The target was synaptotagmin.

Target sequence: MIKADPYVKIHLMQNGKRLKKKKTTIKKNTLNPYYNESFSFEVPFEQIQKVQVVVTVLDYDKIGKNDAIGKVFVGYNSTGAELRHWSDMLANPRRPIAQWHTLQVEEEVDAMLAVKK

Starting nanobody, numbered sequentially rather than by an antibody scheme: DVQLQESGGGSVQAGGSLTLSCTASGLVFNLAFLGWYRQAPGKERELIATIFRGDVPVYKDSVQGRFIITRDNTGDNTKSTVTLQMNRLKPEDTAVYYCNTLSRLSGEETWGQGTRVTVSS

Structure prediction before any mutation:
Amino acid sequence: MIKADPYVKIHLMQNGKRLKKKKTTIKKNTLNPYYNESFSFEVPFEQIQKVQVVVTVLDYDKIGKNDAIGKVFVGYNSTGAELRHWSDMLANPRRPIAQWHTLQVEEEVDAMLAVKK
Amino acid sequence: DVQLQESGGGSVQAGGSLTLSCTASGLVFNLAFLGWYRQAPGKERELIATIFRGDVPVYKDSVQGRFIITRDNTGDNTKSTVTLQMNRLKPEDTAVYYCNTLSRLSGEETWGQGTRVTVSS
């Protein structure tokens, strides 16, 4: 019950459409997973105001549907630390930028993204 | 629901400077960004500088270090002004410059009418 098999999905989104999807490996039986994985997305500069990078943490369930543990996005219509991360990344294209983000309830994030589950 | 008004275009010799201004009026607190595009003759319109709500500027590589975008924080929720200080201008900066924004509420883009900048060699 308190055990999870977490993994992360990352979507590049624009206008409610999923343009690209990436996912991590699944870490078994942990509530504190560590991933040392990187993914790249190519986005034309003219589109940076309109795209979103959506990060979903899921609990893998081999019998049923995978449940979202939480979700967050950066980019279009983000605020606070999420917008700061996006903006700082774009302003400093040759430097890696790390940011803590707090996962939010999937349904609330989906309402902001206009994405159906 | 905003209106955009640009000003400051004109002609200048290479190496010179110009300052463009864009005033957004209306429901300005709902804007996702304010930014500048330009369109040179025979070219596609290109984004050159934008400023997000957190006042972090972002520039296209071709203007980085020469152009400075700033937003005037007036405290009046009916107007917002964004300036583009253009320094060390080159003939290839010749274009019509457009101000642009996107409403967070409606998702509608709004464009200004454009202001022409001509840089002579």
């Amino acid at each position: 019950m308190i055990k999870a098999d977490p993994y992360v999905k990352i979507h590049l989104m624009q206008n409610g459409k999923r343009l690209k999807k990436k996912k991590t490996t699944i870490k078994k039986n942990t509530l504190n997973p560590y991933y040392n994985e990187s993914f790249s997305f190519e986005v034309p500069f003219e589109q940076i105001q309109k795209v979103q990078v959506v990060v979903t943490v899921l609990d893998y369930d081999k019998i049923g549907k995978n449940d979202a543990i939480g979700k967050v996005f950066v980019g279009y219509n983000s605020t606070g630390a999420e917008l700061r991360h996006w903006s700082d990344m774009l302003a400093n294209p040759r430097r890696p930028i790390a940011q803590w983000h707090t996962l939010q309830v999937e349904e609330e994030v989906d309402a902001m993204l206009a994405v159906k589950k | 629901d905003v209106q955009l008004q640009e000003s400051g275009g004109g002609s200048v010799q290479a190496g010179g400077s110009l300052t463009l201004s864009c005033t957004a009026s209306g429901l300005v607190f709902n804007l996702a960004f304010l930014g500048w595009y330009r369109q040179a003759p025979g070219k596609e319109r290109e984004l050159i500088a934008t400023i997000f709500r957190g006042d972090v500027p972002v520039y296209k590589d071709s203007v980085q270090g020469r152009f400075i975008i700033t937003r005037d924080n007036t405290g009046d929720n009916t107007k917002s002004t964004v300036t583009l200080q253009m320094n060390r201008l080159k003939p290839e900066d010749t274009a019509v410059y457009y101000c642009n924004t996107l409403s967070r509420l409606s998702g509608e883009e709004t464009w200004g009418q454009g202001t022409r900048v001509t840089v002579s060699s």

Every structure here was predicted, and every judgment about binding was calculated from those structures rather than measured.

## Mutant 1

The nanobody received four edits: A to Q at position 32 in CDR1 and, in CDR2, F to V at 52, G to P at 54 and V to H at 56. A32 had touched target Y76, F52 target L83, W86 and L90, and V56 target S87; G54 made only glancing contact. The calculation disfavored the mutant, and the start remained the working design. No reliable pose emerged, possibly in part because valine could not cover the same hydrophobic patch.

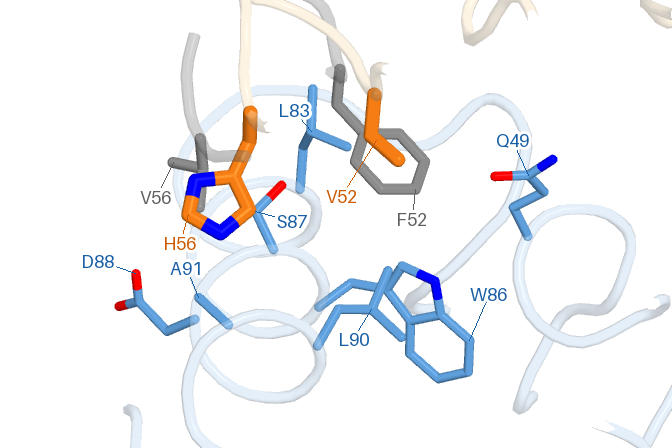
F to V at position 52 and V to H at 56, with old side chains gray, new ones orange and target residues, including W86, S87 and L90, blue. In every panel, a dashed line is a polar contact in that particular model; only those that persist from model to model count as bonds in the text.

## Mutant 2

F to E at position 52 and V to S at 56 replaced two residues lying against the target helix spanning L83 to L90. By the model, binding was far less likely. The nanobody could not be confidently placed, suggesting that polar replacements suited this partly nonpolar surface poorly.

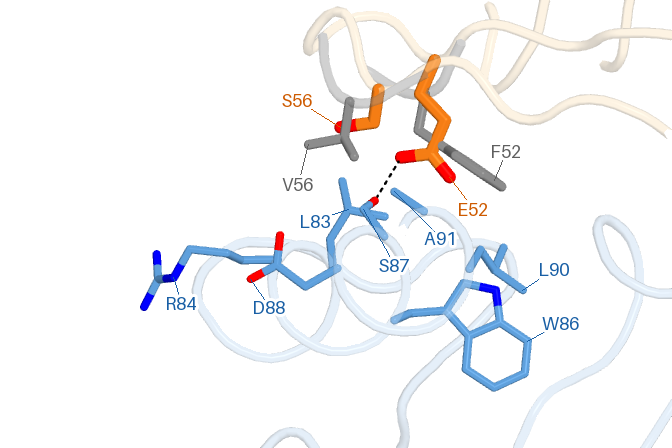
F to E at position 52 and V to S at 56, beside target L83, S87 and L90.

## Mutant 3

Two residues touching target Y76 were edited: A to N at position 32 and, in CDR3, L to Y at 102. This pair was strongly disfavored by the calculation. No dependable pose was found; the larger side chains may have crowded the target's tyrosine.

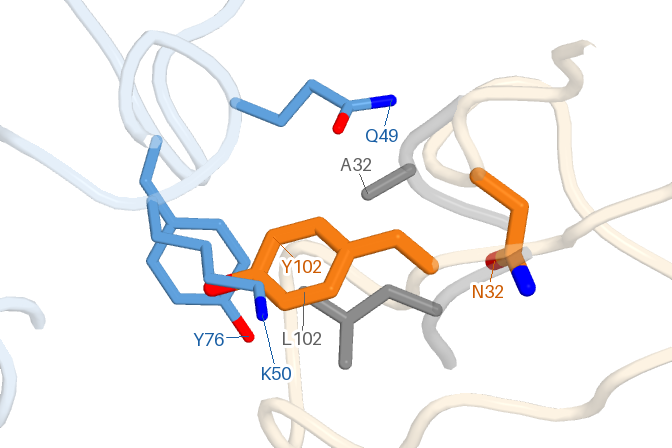
L to Y at position 102 and A to N at 32, overlaid on the earlier pose near target Y76.

## Mutant 4

F to Y at position 33 accompanied G to Q at 107. F33 had rested against target Q49, while G107 grazed target Y76. The calculation favored this mutant, which became the working design. Both contacts were essentially unchanged and did not explain the gain.

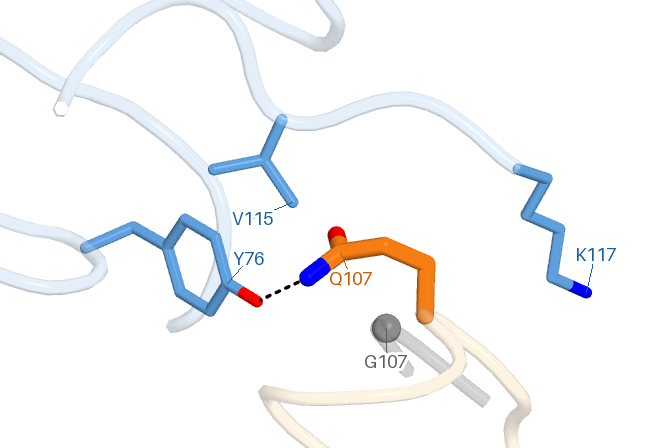
G to Q at position 107, near target Y76, V115 and K117.

## Mutant 5

The edits were G to T at position 35, R to E at 53, S to Q at 106 and Q to D at 107. G35 had brushed target Q49, R53 target T79 and L83, and Q107 target Y76; S106 had no stable partner. The mutant was much less likely to bind, by the model. It lacked a reliable pose, which such light contacts did not explain.

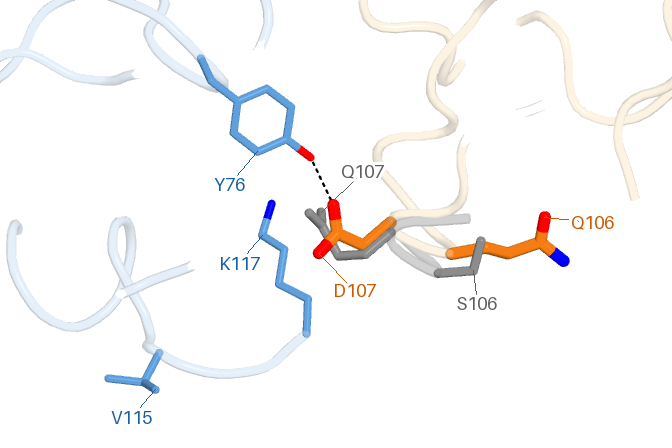
Q to D at position 107 and S to Q at 106, near target Y76 and K117.

## Mutant 6

This mutant combined L to Y at position 31, Y to F at 33, V to Y at 58 and R to L at 104. L31 had lacked a steady contact, Y33 touched target Q49, V58 touched target F45 and L90, and R104 hydrogen-bonded to target N77. Favored by the calculation, it became the working design.

The pose shifted. Y31 met target L83 and S87, F33 reached target L90, and L104 lay against target Y76 and L83. Y58 still touched target F45 and hydrogen-bonded to the backbone of target L90. Elsewhere, R53 gained a hydrogen bond to target S87, while A32 left target Y76. Broader nonpolar coverage probably helped, although no edit was isolated.

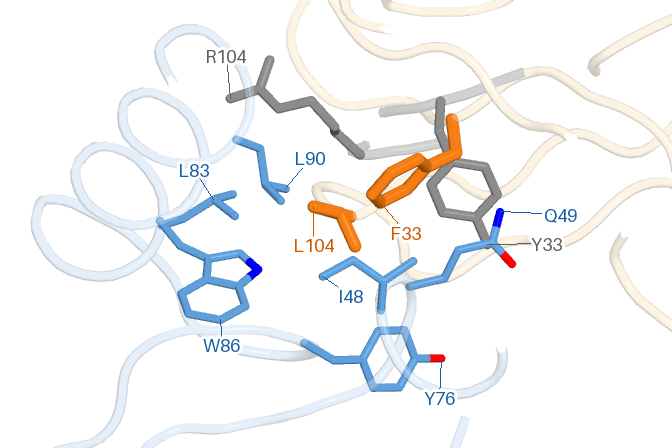
R to L at position 104 and Y to F at 33, near target Q49, Y76 and L83, with the old binder overlaid on the new pose.

## Mutant 7

Next came T to A at position 50, Y to R at 59, L to S at 102 and L to I at 104. T50 had hydrogen-bonded to target Q49, and Y59 grazed target F45. L102 had covered target Q49, K50 and Y76, and L104 target Y76 and L83. The calculation strongly disfavored the combination.

In a shifted pose, S102 hydrogen-bonded to target Q49, but A50 and framework Y37 did not, and neither S102 nor I104 touched target Y76. Disturbing both sites was a plausible cause.

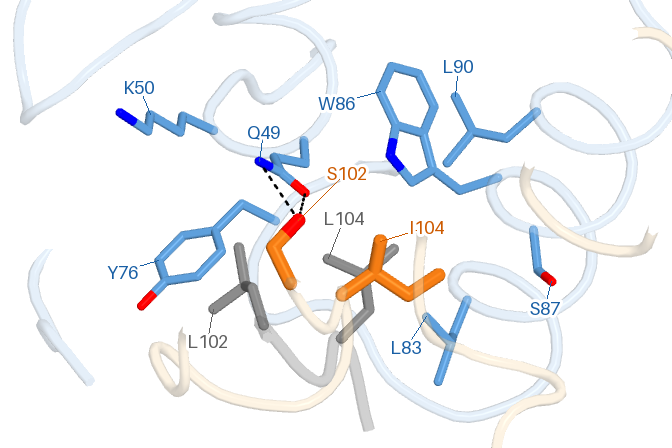
L to I at position 104 and L to S at 102, with target Q49, Y76 and L83.

## Mutant 8

F to S at position 33 and R to H at 53 joined L to D at 102 and L to I at 104. F33 had touched target Q49 and L90, R53 formed a salt bridge with target D88, and both leucines touched target Y76. Binding became far less likely, by the model. No convincing pose remained, perhaps because nonpolar packing and charge pairing were disrupted together.

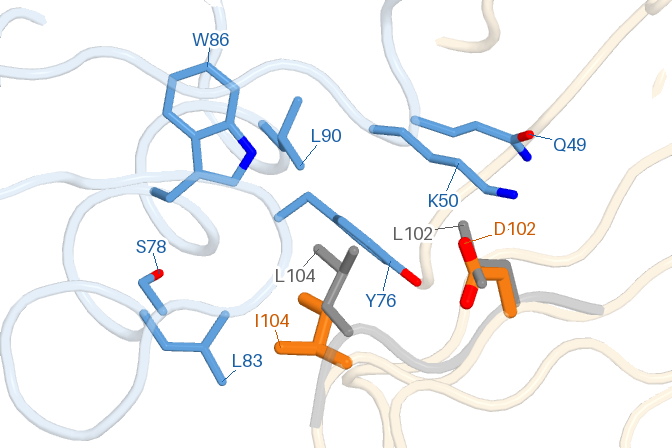
L to I at position 104 and L to D at 102, overlaid on the earlier pose near target K50, Y76 and L83.

## Mutant 9

CDR3 received L to H at position 105 and E to L at 109. L105 had skimmed target L83, and E109 formed a salt bridge with target K50. The result was heavily disfavored by the calculation. The nanobody sat differently, with L109 on target L90 and A91 and H105 without a steady partner. The salt bridge may have helped orient the loop.

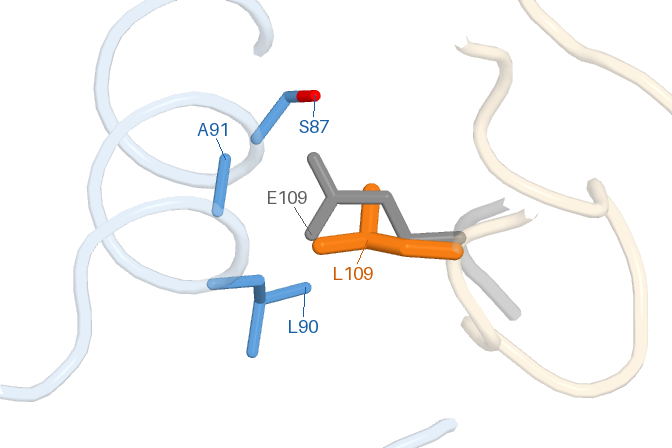
E to L at position 109, near target L90 and A91, with the old binder overlaid on the new pose.

## Mutant 10

CDR2 received F to L at position 52 and R to W at 53. F52 had touched target S87, L90 and A91, while R53 bonded to target S87 and D88. The model rated binding much less likely. L52 retained only target L90, and W53 only target A91. Leucine's smaller surface and tryptophan's lack of charge could both have contributed.

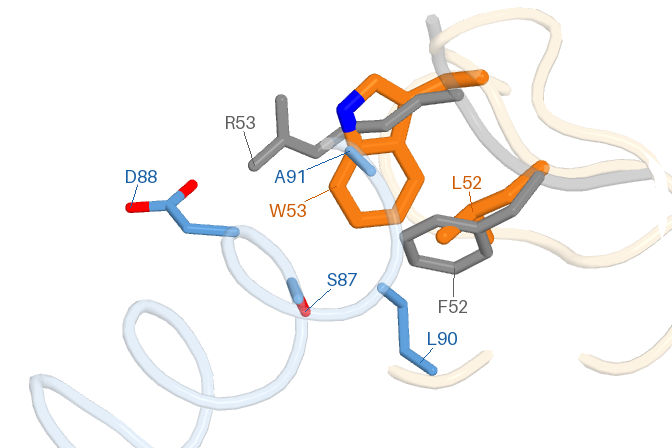
F to L at position 52 and R to W at 53, beside target S87, D88, L90 and A91.

## Mutant 11

Y to F at position 58 was paired with Q to G at 107. Y58 had touched target F45 and bonded to the backbone of target L90; Q107 lay against target Y76 and N77. This mutant was more likely to bind, by the model, and became the working design.

F58 nestled against target F45 and I48, the G107 backbone hydrogen-bonded to target Y76, and R53 gained a bond to the backbone of target S87. Phenylalanine may have suited the nonpolar patch, and glycine may have let CDR3 settle closer in this pose.

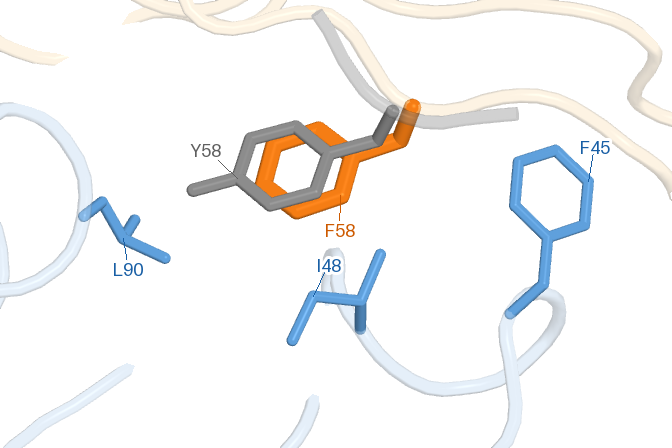
Y to F at position 58, beside target F45, I48 and L90.

## Mutant 12

The edits were V to T at position 56 and G to Q at 107. V56 had touched target A91 and P93, and G107 bonded to target Y76. The calculation disfavored them. T56 gained a hydrogen bond to the backbone of target L90, but Q107 merely rested on target Y76 and N77, and R53 and L104 lost bonds to the target backbone. The losses apparently outweighed the gain.

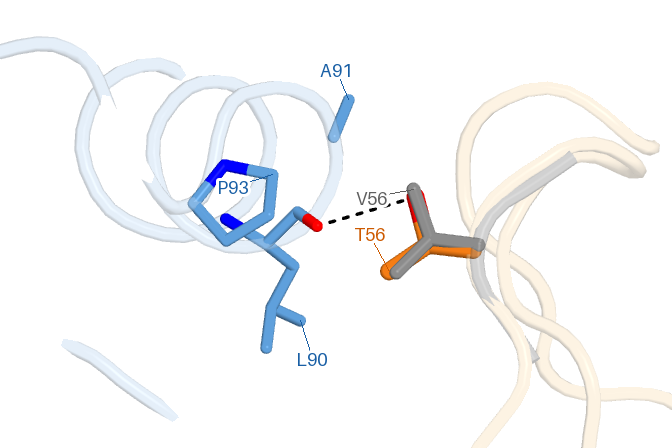
V to T at position 56, near target L90, A91 and P93.

## Mutant 13

F to V at position 52 came with N to W at 100. F52 had covered target S87 and L90, whereas N100 scarcely reached target Q49. By the model, this mutant was far less likely to bind. No trustworthy pose emerged; losing the phenyl ring or adding tryptophan's bulk could have been responsible.

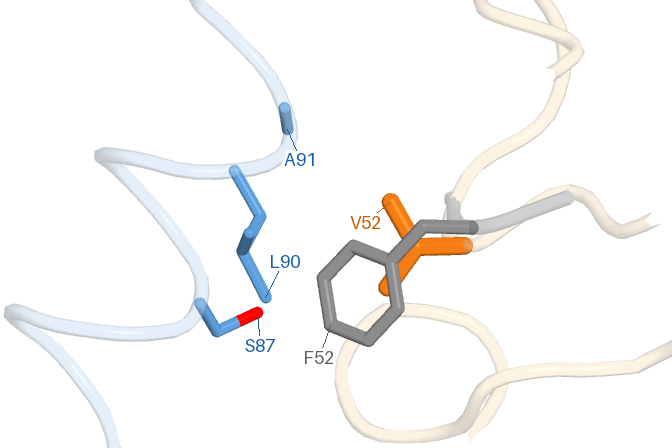
F to V at position 52, beside target S87, L90 and A91.

## Mutant 14

Y to V at position 31 and F to L at 58 replaced two aromatic residues. Y31 had touched target L83 and S87, and F58 target F45 and I48. The calculation was essentially indifferent, so the working design stayed. V31 kept target L83 and L58 kept both partners, suggesting that smaller nonpolar groups sufficed.

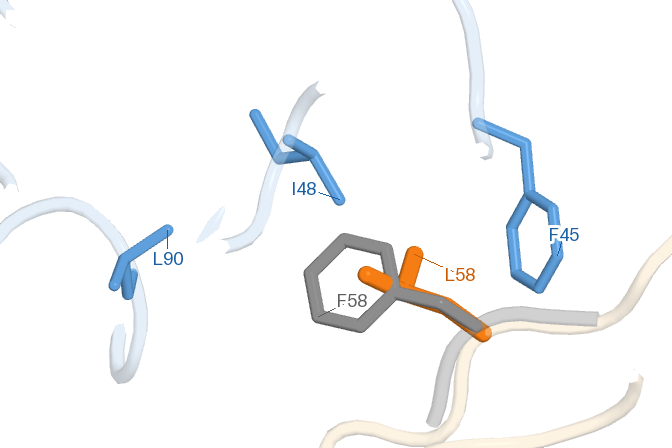
F to L at position 58, beside target F45, I48 and L90.

## Mutant 15

This mutant carried Y to F at position 31, R to T at 53, V to L at 56 and Y to M at 59. Y31 had touched target L83 and S87, R53 bonded to target S87 and D88, V56 touched target A91 and P93, and Y59 brushed target F45. It was strongly disfavored by the calculation. F31 and M59 preserved their contacts, but L56 kept only target P93 and T53 had no steady partner. Losing arginine's reach and charge plausibly contributed.

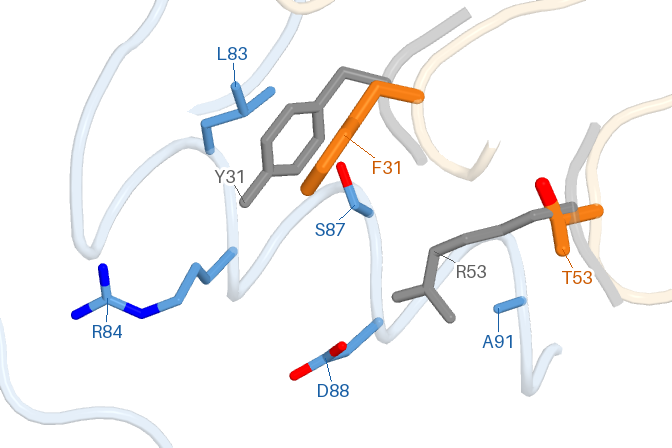
Y to F at position 31 and R to T at 53, near target L83, S87 and D88.

## Mutant 16

T to N at position 50 and F to L at 58 accompanied L to Y at 102 and L to G at 104. T50 had bonded to target Q49, F58 touched target F45 and I48, and both leucines met target Y76. The model judged binding far less likely. No reliable pose was found. Since L58 had been tolerated in mutant 14, the other edits were likelier causes.

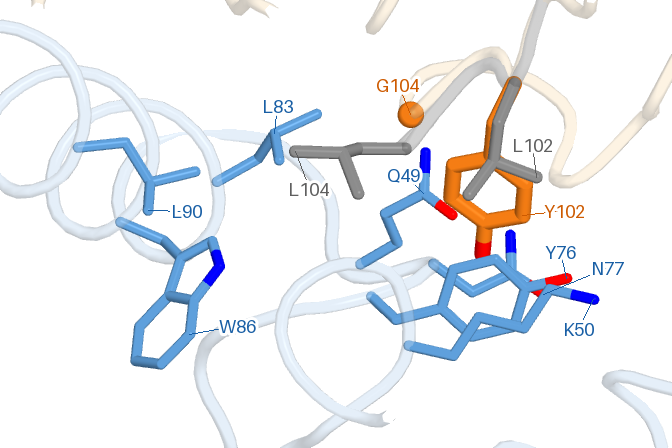
L to G at position 104 and L to Y at 102, overlaid on the earlier pose near target Q49, Y76 and L83.

## Mutant 17

R to E at position 53 and G to D at 107 introduced two acidic residues. R53 had bonded to target S87 and D88, and G107 to target Y76. The calculation heavily disfavored the pair. The nanobody had no dependable placement; E53 may have repelled target D88, and D107 may have constrained CDR3.

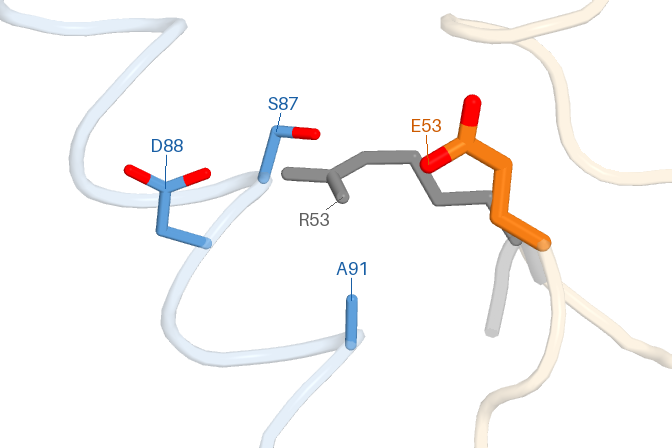
R to E at position 53, overlaid on the earlier pose near target S87, D88 and A91.

## What the predictions favored

Mutant 11 was the best design overall, far more likely to bind than the start, by the model. Its net edits were L to Y at position 31, V to F at 58 and R to L at 104.

Final sequence: DVQLQESGGGSVQAGGSLTLSCTASGLVFNYAFLGWYRQAPGKERELIATIFRGDVPFYKDSVQGRFIITRDNTGDNTKSTVTLQMNRLKPEDTAVYYCNTLSLLSGEETWGQGTRVTVSS

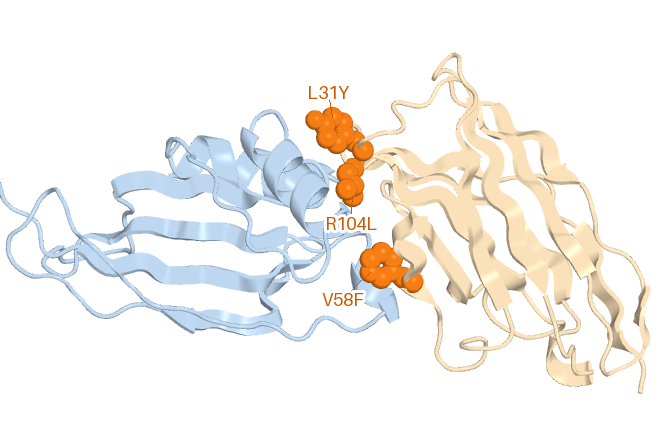
The final complex, with the target pale blue, the binder pale orange and side chains differing from the start as orange spheres.

The predictions favored nonpolar coverage of three target areas. Binder Y31, F33 and F52 covered the helix bearing L83 and L90, with V56 on nearby target A91 and P93. Binder F58 and L47 met target F45, and binder L102 and L104 met target Y76. Positions 31 and 58 tolerated smaller hydrophobic side chains.

Polar partners surrounded this packing. Binder R53, K60 and E109 paired with the opposite charges of target D88, E46 and K50, respectively. Binder Y37 and T50 hydrogen-bonded to target Q49, and the CDR3 backbone, including G107, bonded to target Y76 and N77.

Every mutant replacing binder F52, R53, L102 or E109 was disfavored, although always alongside other edits. The predictions therefore favored keeping an aromatic ring at 52, a long cation at 53, leucines at 102 and 104 and an acid at 109, and avoiding small polar or acidic substitutes at the hydrophobic contacts.